The target is a peptidoglycan binding-like domain-containing protein from Streptomyces.

Target sequence: MTSPASKAPEADRTADEGAETLDETPRPEPAPVLSKGMSGAEVLEMQRRLNQIGRSLKVEEDGQYNGNEVRAISRYQNMFGVEGDPQGVYGPATRSSLESRTQV

Starting nanobody (the binder), numbered sequentially along the chain: QVQLQESGGGLVQPGGSLRLSCAASGLTFSKTVMGWFRQAPGKEREFVAMISVNGGFADYADSVKGRFTISRDNGKNTVYLQMDSLKPEDTAVYYCAADLPGAGGTPGDGFFTSWGQGTQVTVSS

Backbone model:
């Protein structure tokens, strides 16, 4: 047994990537939930991943989450049977599903 | 081990119909998106159709919309492609494909990570 793990109950932004107590592996920051009206780099990445699936899921890669993204995400969720997120909302379940099938 | 076996190909005249079948084993079929692709001589393999895990809807290449219908029977672990109003341009080897998430993604159609051996469809007068 490696040394008793010290658990940081809520690490600040210095989440240590180091090897603290075999459970030292830093927890990834929670990925944001994306939905209509949001914009930015996370939306752009989602759009690029949707376009890798392609077909009726294609969207403009403009970093804007609008009605086109709502439709595409809802269609993705129905195609692949994603559960646990609201329809048309890019939450943790939908992100995990899409990231398992794509690369950026 | 995943196995996909296509059947139902053959020679047909323009305007005719064929139904392709693909029996799948070694996967959780009811949780797997299934698709059909085709490759004509001298061309790259291209998407034809894919069907949702529950069979509730499908996506098609523009060139086959209205003529081809993908369906599935989750009780028989089988996906089908009904091909109607066939044209010489539909001549190709048709491949069944399966989405196996977690096997490593690749861009484009690469999320289909398991493939059958193909069945020849020839449309000629």
């Amino acid at each position: 047994m490696t040394s008793p793990a010290s658990k940081a109950p809520e690490a600040d932004r210095t989440a240590d990537e180091g090897a603290e107590t075999l459970d030292e592996t830093p927890r990834p920051e929670p990925a944001p939930v994306l939905s209509k009206g949001m914009s930015g780099a996370e939306v752009l990445e989602m759009q690029r991943r949707l376009n890798q699936i392609g077909r009726s899921l294609k969207v403009e890669e403009d970093g804007q989450y609008n009605g086109n993204e709502v439709r595409a995400i809802s269609r993705y969720q129905n195609m692949f049977g994603v559960e646990g997120d609201p329809q048309g909302v890019y939450g943790p379940a939908t992100r995990s599903s899409l990231e398992s099938r794509t690369q950026v | 081990q995943v196995q996909l076996q296509e059947s139902g190909g053959g020679l047909v005249q323009p305007g005719g119909s064929l139904r392709l079948s693909c029996a799948a084993s070694g996967l959780t079929f009811s949780k797997t998106v299934m698709g059909w692709f085709r490759q004509a001589p001298g061309k790259e393999r291209e998407f034809v159709a894919m069907i949702s895990v529950n069979g509730g809807f499908a996506d098609y290449a523009d060139s086959v919309k209205g003529r081809f219908t993908i369906s599935r029977d989750n009780g028989k672990n089988t996906v089908y492609l009904q091909m109607d109003s066939l044209k010489p341009e539909d001549t190709a080897v048709y491949y069944c494909a399966a989405d196996l998430p977690g096997a490593g993604g690749t861009p484009g159609d690469g999320f289909f990570t398991s493939w059958g051996q193909g069945t020849q469809v020839t449309v000629s007068s």

Every structure and effect described here comes from computational prediction of the interface, not from measurement.

## Variant 1: S52L and G108S

With S52L in CDR2 and G108S in CDR3, the binder ranks far below the starting design, the first incumbent. Its small S52 rests against target M79, whereas G108 has no steady contact. Leucine may be too bulky beside M79, but no reliable bound pose emerges, and neither mutation is tested alone.

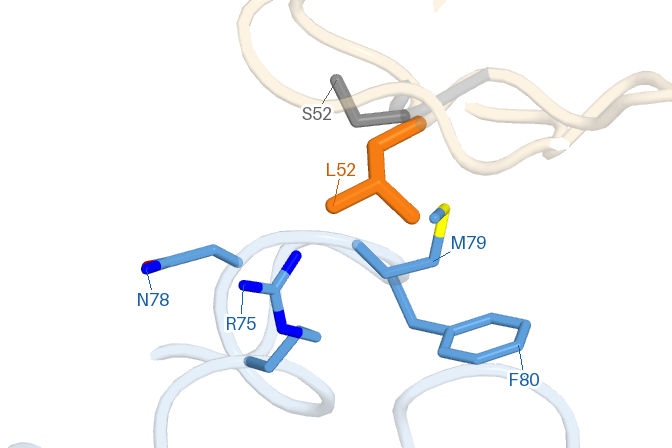
S52L laid onto the incumbent's pose, with the old side chain gray, the new one orange and target R75, N78, M79 and F80 blue. Only one of the repeated predictions is pictured each time, with dashes for its possible hydrogen bonds; only those that persist from model to model count as bonds in the text.

## Variant 2: D99Q and F111E

The CDR3 mutations D99Q and F111E make the modelled interaction far weaker. In the incumbent, D99 forms a salt bridge with target R101, and F111 lies against target I53, F80 and R101. The variant cannot be placed with confidence, plausibly because it removes an ion pair and brings a charge to a largely nonpolar patch.

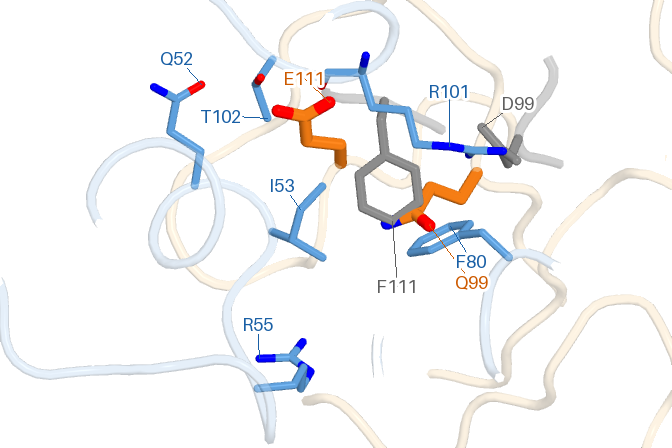
F111E and D99Q with target I53, F80, R101 and their neighbors.

## Variant 3: S52Q and D59G

Pairing S52Q with D59G in CDR2 ranks much worse. Binder D59 touches target R55 and hydrogen-bonds to the side chain and backbone of target S56. Glycine has no side chain to make those bonds, and glutamine may crowd target M79, though the pose is too uncertain to tell.

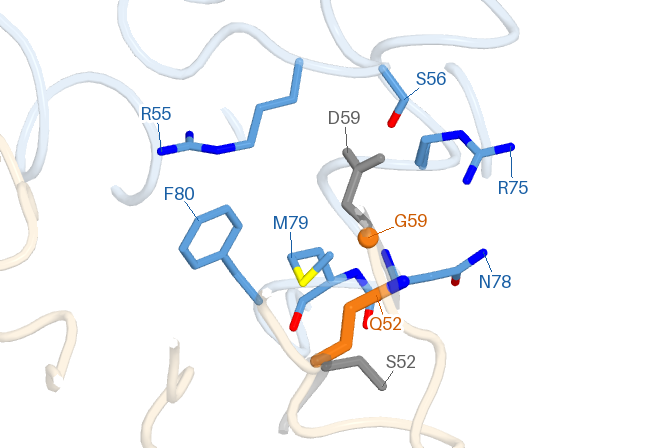
S52Q and D59G laid onto the incumbent's pose, near target R55, S56 and M79.

## Variant 4: V33L and G108P

A binder carrying V33L and G108P is predicted to bind far more weakly. V33, in CDR1, sits against target M79 and F80. No dependable pose results: the longer leucine may not fit, or proline may distort CDR3.

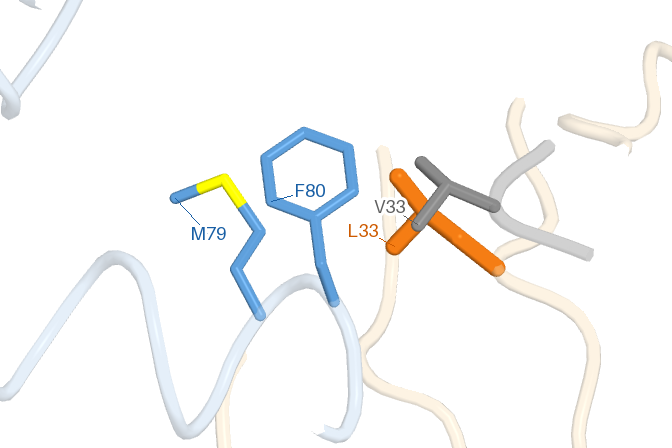
V33L beside target M79 and F80.

## Variant 5: D59A and G108H

D59A with G108H ranks far lower. Alanine cannot reproduce the hydrogen bonds from binder D59 to target S56, and histidine replaces a flexible loop glycine. Either could matter, as the bound arrangement is unresolved.

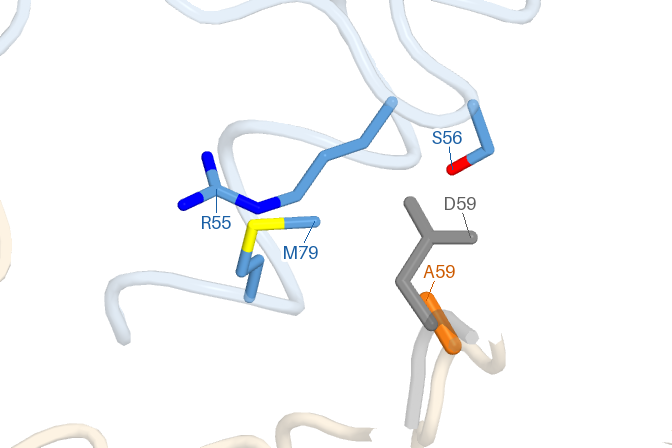
D59A with target R55, S56 and M79.

## Variant 6: I51F and D59Y

The modelled interaction gets much weaker with I51F and D59Y in CDR2. Binder I51 only grazes target M79, so a ring there might disturb the binder's own packing, while tyrosine removes the carboxylate facing target S56. There is no trustworthy pose to check either idea against.

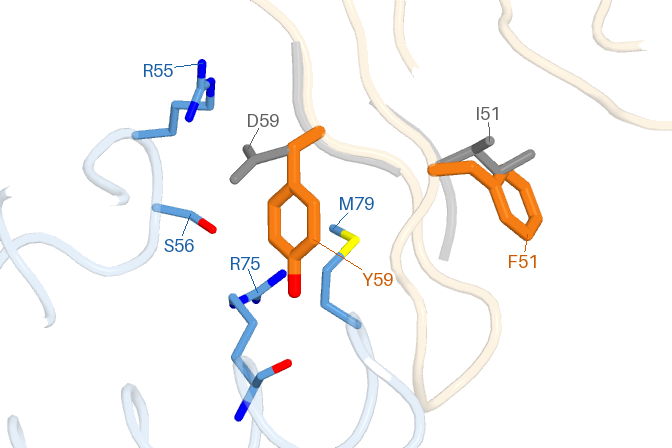
D59Y and I51F laid onto the incumbent's pose, with target R55, S56, R75 and M79.

## Variant 7: D99Y and D109K

Introducing D99Y and D109K into CDR3 gives a far worse rank. The tyrosine still touches target F80 and R101, but the salt bridge is gone. Binder P101 also loses target R101, and F111 loses target F80. Position 109 has no steady contact in either form, so the missing ion pair is the likelier cause.

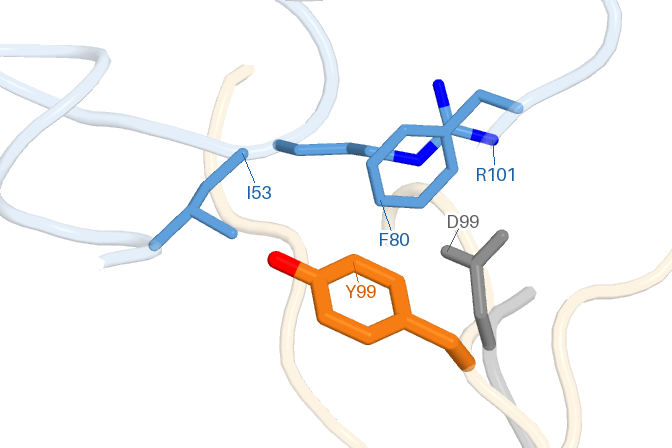
D99Y with target I53, F80 and R101.

## Variant 8: S52D and D109P

With S52D and D109P, the nanobody is predicted to bind much more weakly. Aspartate brings a charge to where serine meets the nonpolar target M79, and proline restricts the CDR3 backbone. As with the other larger residues tried at binder position 52, no convincing pose is found, hinting that space is limited.

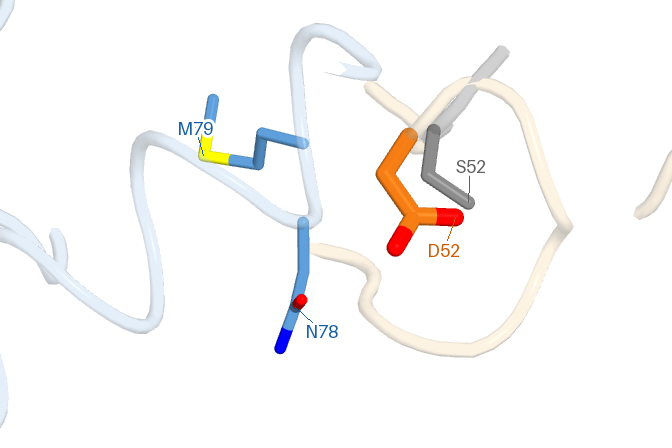
S52D beside target N78 and M79.

## Variant 9: D59E and F111K

The combination of D59E and F111K ranks far lower. Binder E59 keeps a hydrogen bond to target S56, leaves R55, touches M79 and gains a salt bridge with R75. Binder K111 lies against target R101 and T102, abandoning I53 and F80. The lost hydrophobic packing probably outweighs the new ion pair.

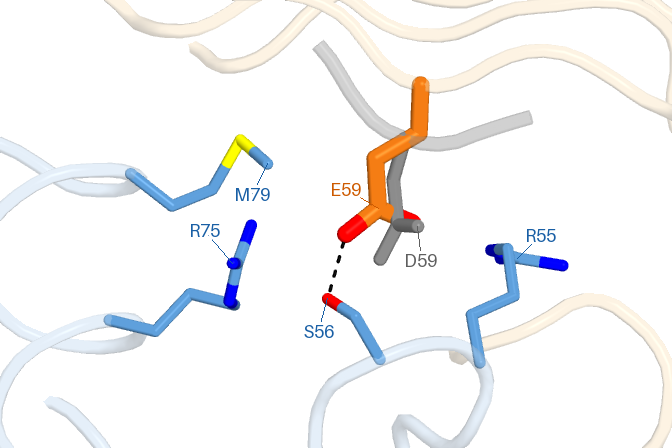
D59E with target R55, S56, R75 and M79.

## Variant 10: D59S and F111Y

D59S and F111Y leave the modelled interaction far weaker. Serine lacks aspartate's charge and reach near target R55 and S56, while tyrosine adds a hydroxyl to the ring that meets target I53 and F80. Without a reliable pose, both remain possible causes.

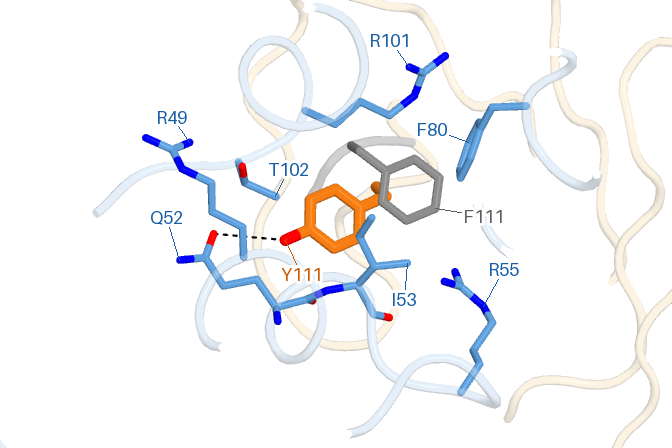
F111Y with target I53, F80, R101 and surrounding residues.

## Variant 11: P101R and G102K

With P101R and G102K in CDR3, the binder is predicted to bind more tightly and becomes the incumbent. Proline touches only target R101, whereas the new arginine also reaches target S100, although it brings two positive charges close together. The lysine, like the glycine before it, merely brushes S100.

Elsewhere, binder M50 gains target I53, D59 gains target G54 and a hydrogen bond to the R55 backbone, and F57 loses target N78. The broader contact may offset the charge repulsion.

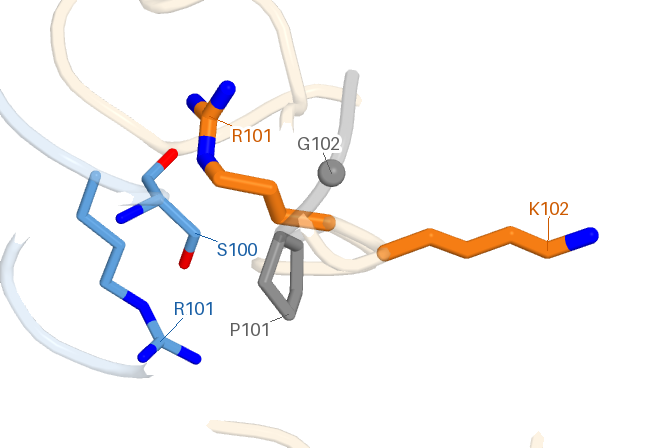
P101R and G102K near target S100 and R101.

## Variant 12: V53I and F57P

V53I and F57P in CDR2 leave the rank about the same and are not carried forward. Isoleucine keeps the backbone hydrogen bond to target M79 and the contact with F80, and adds G81. Proline retains target R75 but gives up S56 and M79. Gain and loss may cancel, or both may be unimportant.

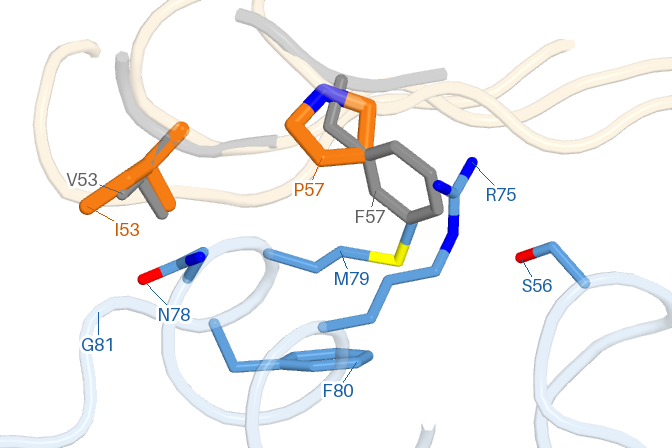
V53I and F57P with target S56, R75, M79, F80 and G81.

## Variant 13: D99M and F111R

The variant bearing D99M and F111R ranks much worse. Methionine touches target F80 but cannot form the salt bridge with target R101. Arginine leaves the target's I53, F80 and R101 patch to hydrogen-bond with Q52. The pose shifts, and the recent gains of binder M50 and D59 disappear, suggesting that the acid and the ring help position the binder.

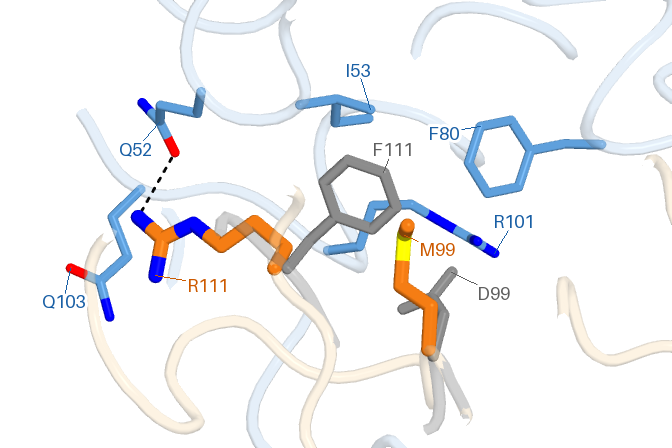
F111R and D99M, with the old binder laid onto the new pose, near target Q52, I53, F80 and R101.

## Variant 14: F57L and A103R

F57L in CDR2 and A103R in CDR3 make the modelled interaction stronger, and both pass into the incumbent. Leucine keeps target R75 and M79 and exchanges S56 for N78, while binder M50 loses target M79. Alanine grazes target S100, but the arginine has no steady partner. Leucine may suit this helix surface better, though the contacts give no clear explanation.

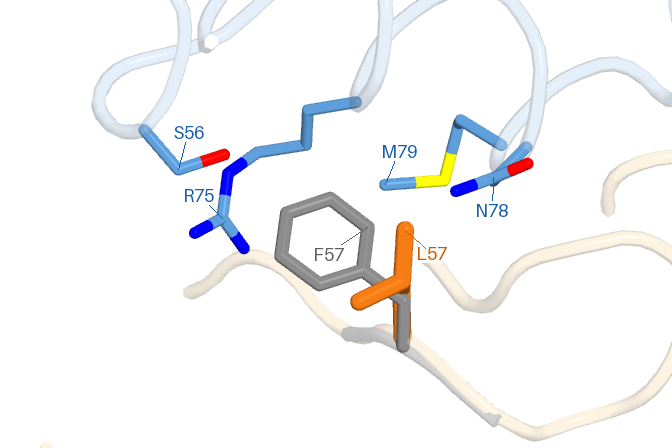
F57L with target S56, R75, N78 and M79.

## Variant 15: L57F and F111L

The reversion L57F, together with F111L, ranks lower. Both positions keep their partners: target R75, N78 and M79 for the first, and I53, F80 and R101 for the second. Binder M50 regains target M79, and framework D62 loses target R55. Closeness of fit may be the difference, with leucine covering the F80 patch less fully than a ring, but the reversion could also contribute.

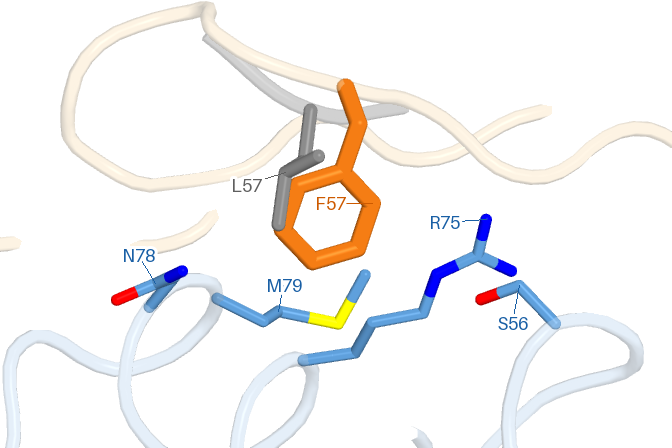
L57F with target S56, R75, N78 and M79.

## Variant 16: R101G and T113G

With R101G and T113G in CDR3, the binder ranks higher and becomes the incumbent. Its arginine at 101 hydrogen-bonds to the backbone of target S100 but lies near the positive target R101. Glycine removes that charge and bonds to S100 through its own backbone.

Binder R103 gains a backbone hydrogen bond with target S100 and D99 regains target F80, though D62 stops packing against target R55. Position 113 has no steady contact before or after. Reduced repulsion and a more pliable loop plausibly let CDR3 settle closer.

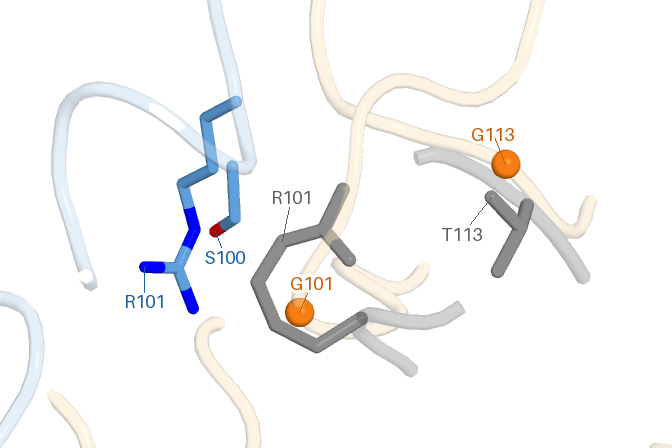
Binder R101G and T113G with target S100 and R101.

## Variant 17: M50A and D59G

M50A and D59G in CDR2 yield a binder predicted to bind far more weakly. In the incumbent, M50 rests on target M79, while D59 touches target R55, hydrogen-bonds to S56 and forms a salt bridge with R75. Trimming both side chains presumably strips away this support, and no credible pose remains.

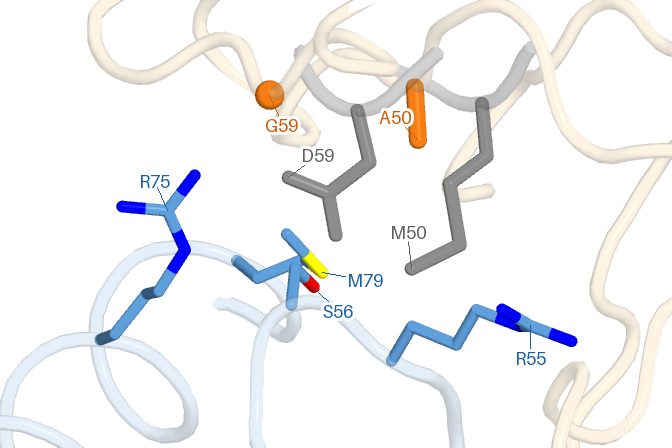
D59G and M50A with target R55, S56, R75 and M79.

## Variant 18: L57N and D59N

L57N with D59N ranks far worse. Leucine lies against target R75, N78 and M79, but the polar N57 only skims the latter two. Binder N59 keeps the hydrogen bond to target S56 while losing the R55 contact and the R75 salt bridge. Hydrogen bonds from binder A58 to target R75 and from binder R103 to target Q103 also vanish. Similar size appears insufficient when nonpolar surface and charge are both lost.

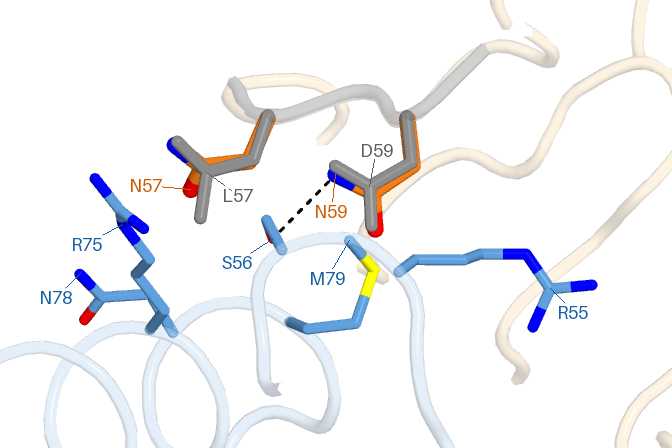
D59N and L57N with target R55, S56, R75, N78 and M79.

## The resulting design

The best design is variant 16, which ranks far above the start and differs from it by F57L, P101G, G102K, A103R and T113G.

Its sequence: QVQLQESGGGLVQPGGSLRLSCAASGLTFSKTVMGWFRQAPGKEREFVAMISVNGGLADYADSVKGRFTISRDNGKNTVYLQMDSLKPEDTAVYYCAADLGKRGGTPGDGFFGSWGQGTQVTVSS

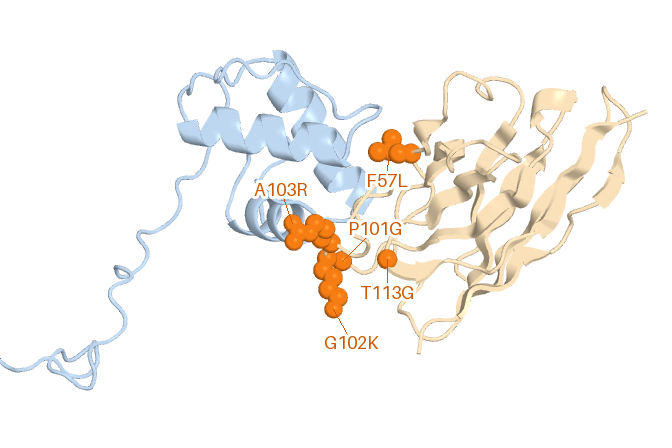
The whole final complex, with the target pale blue, the binder pale orange and side chains that differ from the start as orange spheres.

## What the target wants from a binder

The predictions favor mostly nonpolar cover for target I53, M79 and F80, supplied by binder V33, M50, V53, L57 and the aromatic F111, with a small S52 alongside. Around this core, they favor acids facing the target's arginines: binder D59 pairs with target R75 and hydrogen-bonds to S56, binder D99 pairs with target R101, and binder D62 pairs with target R55, which framework F47 also touches. In CDR3, the favored design has glycine at 101 and arginine at 103, both backbones bonding to target S100 and the arginine also bonding to target Q103.

The changes to avoid are those found in the lower-ranked variants: removing the acid at binder 59 or 99, enlarging 33 or 52, trimming 50, making 57 polar, or replacing F111, especially with a charged residue. Because every variant carries two mutations, these preferences are inferred from pairs, and they are best supported at positions 52, 59, 99 and 111, where the pattern recurs.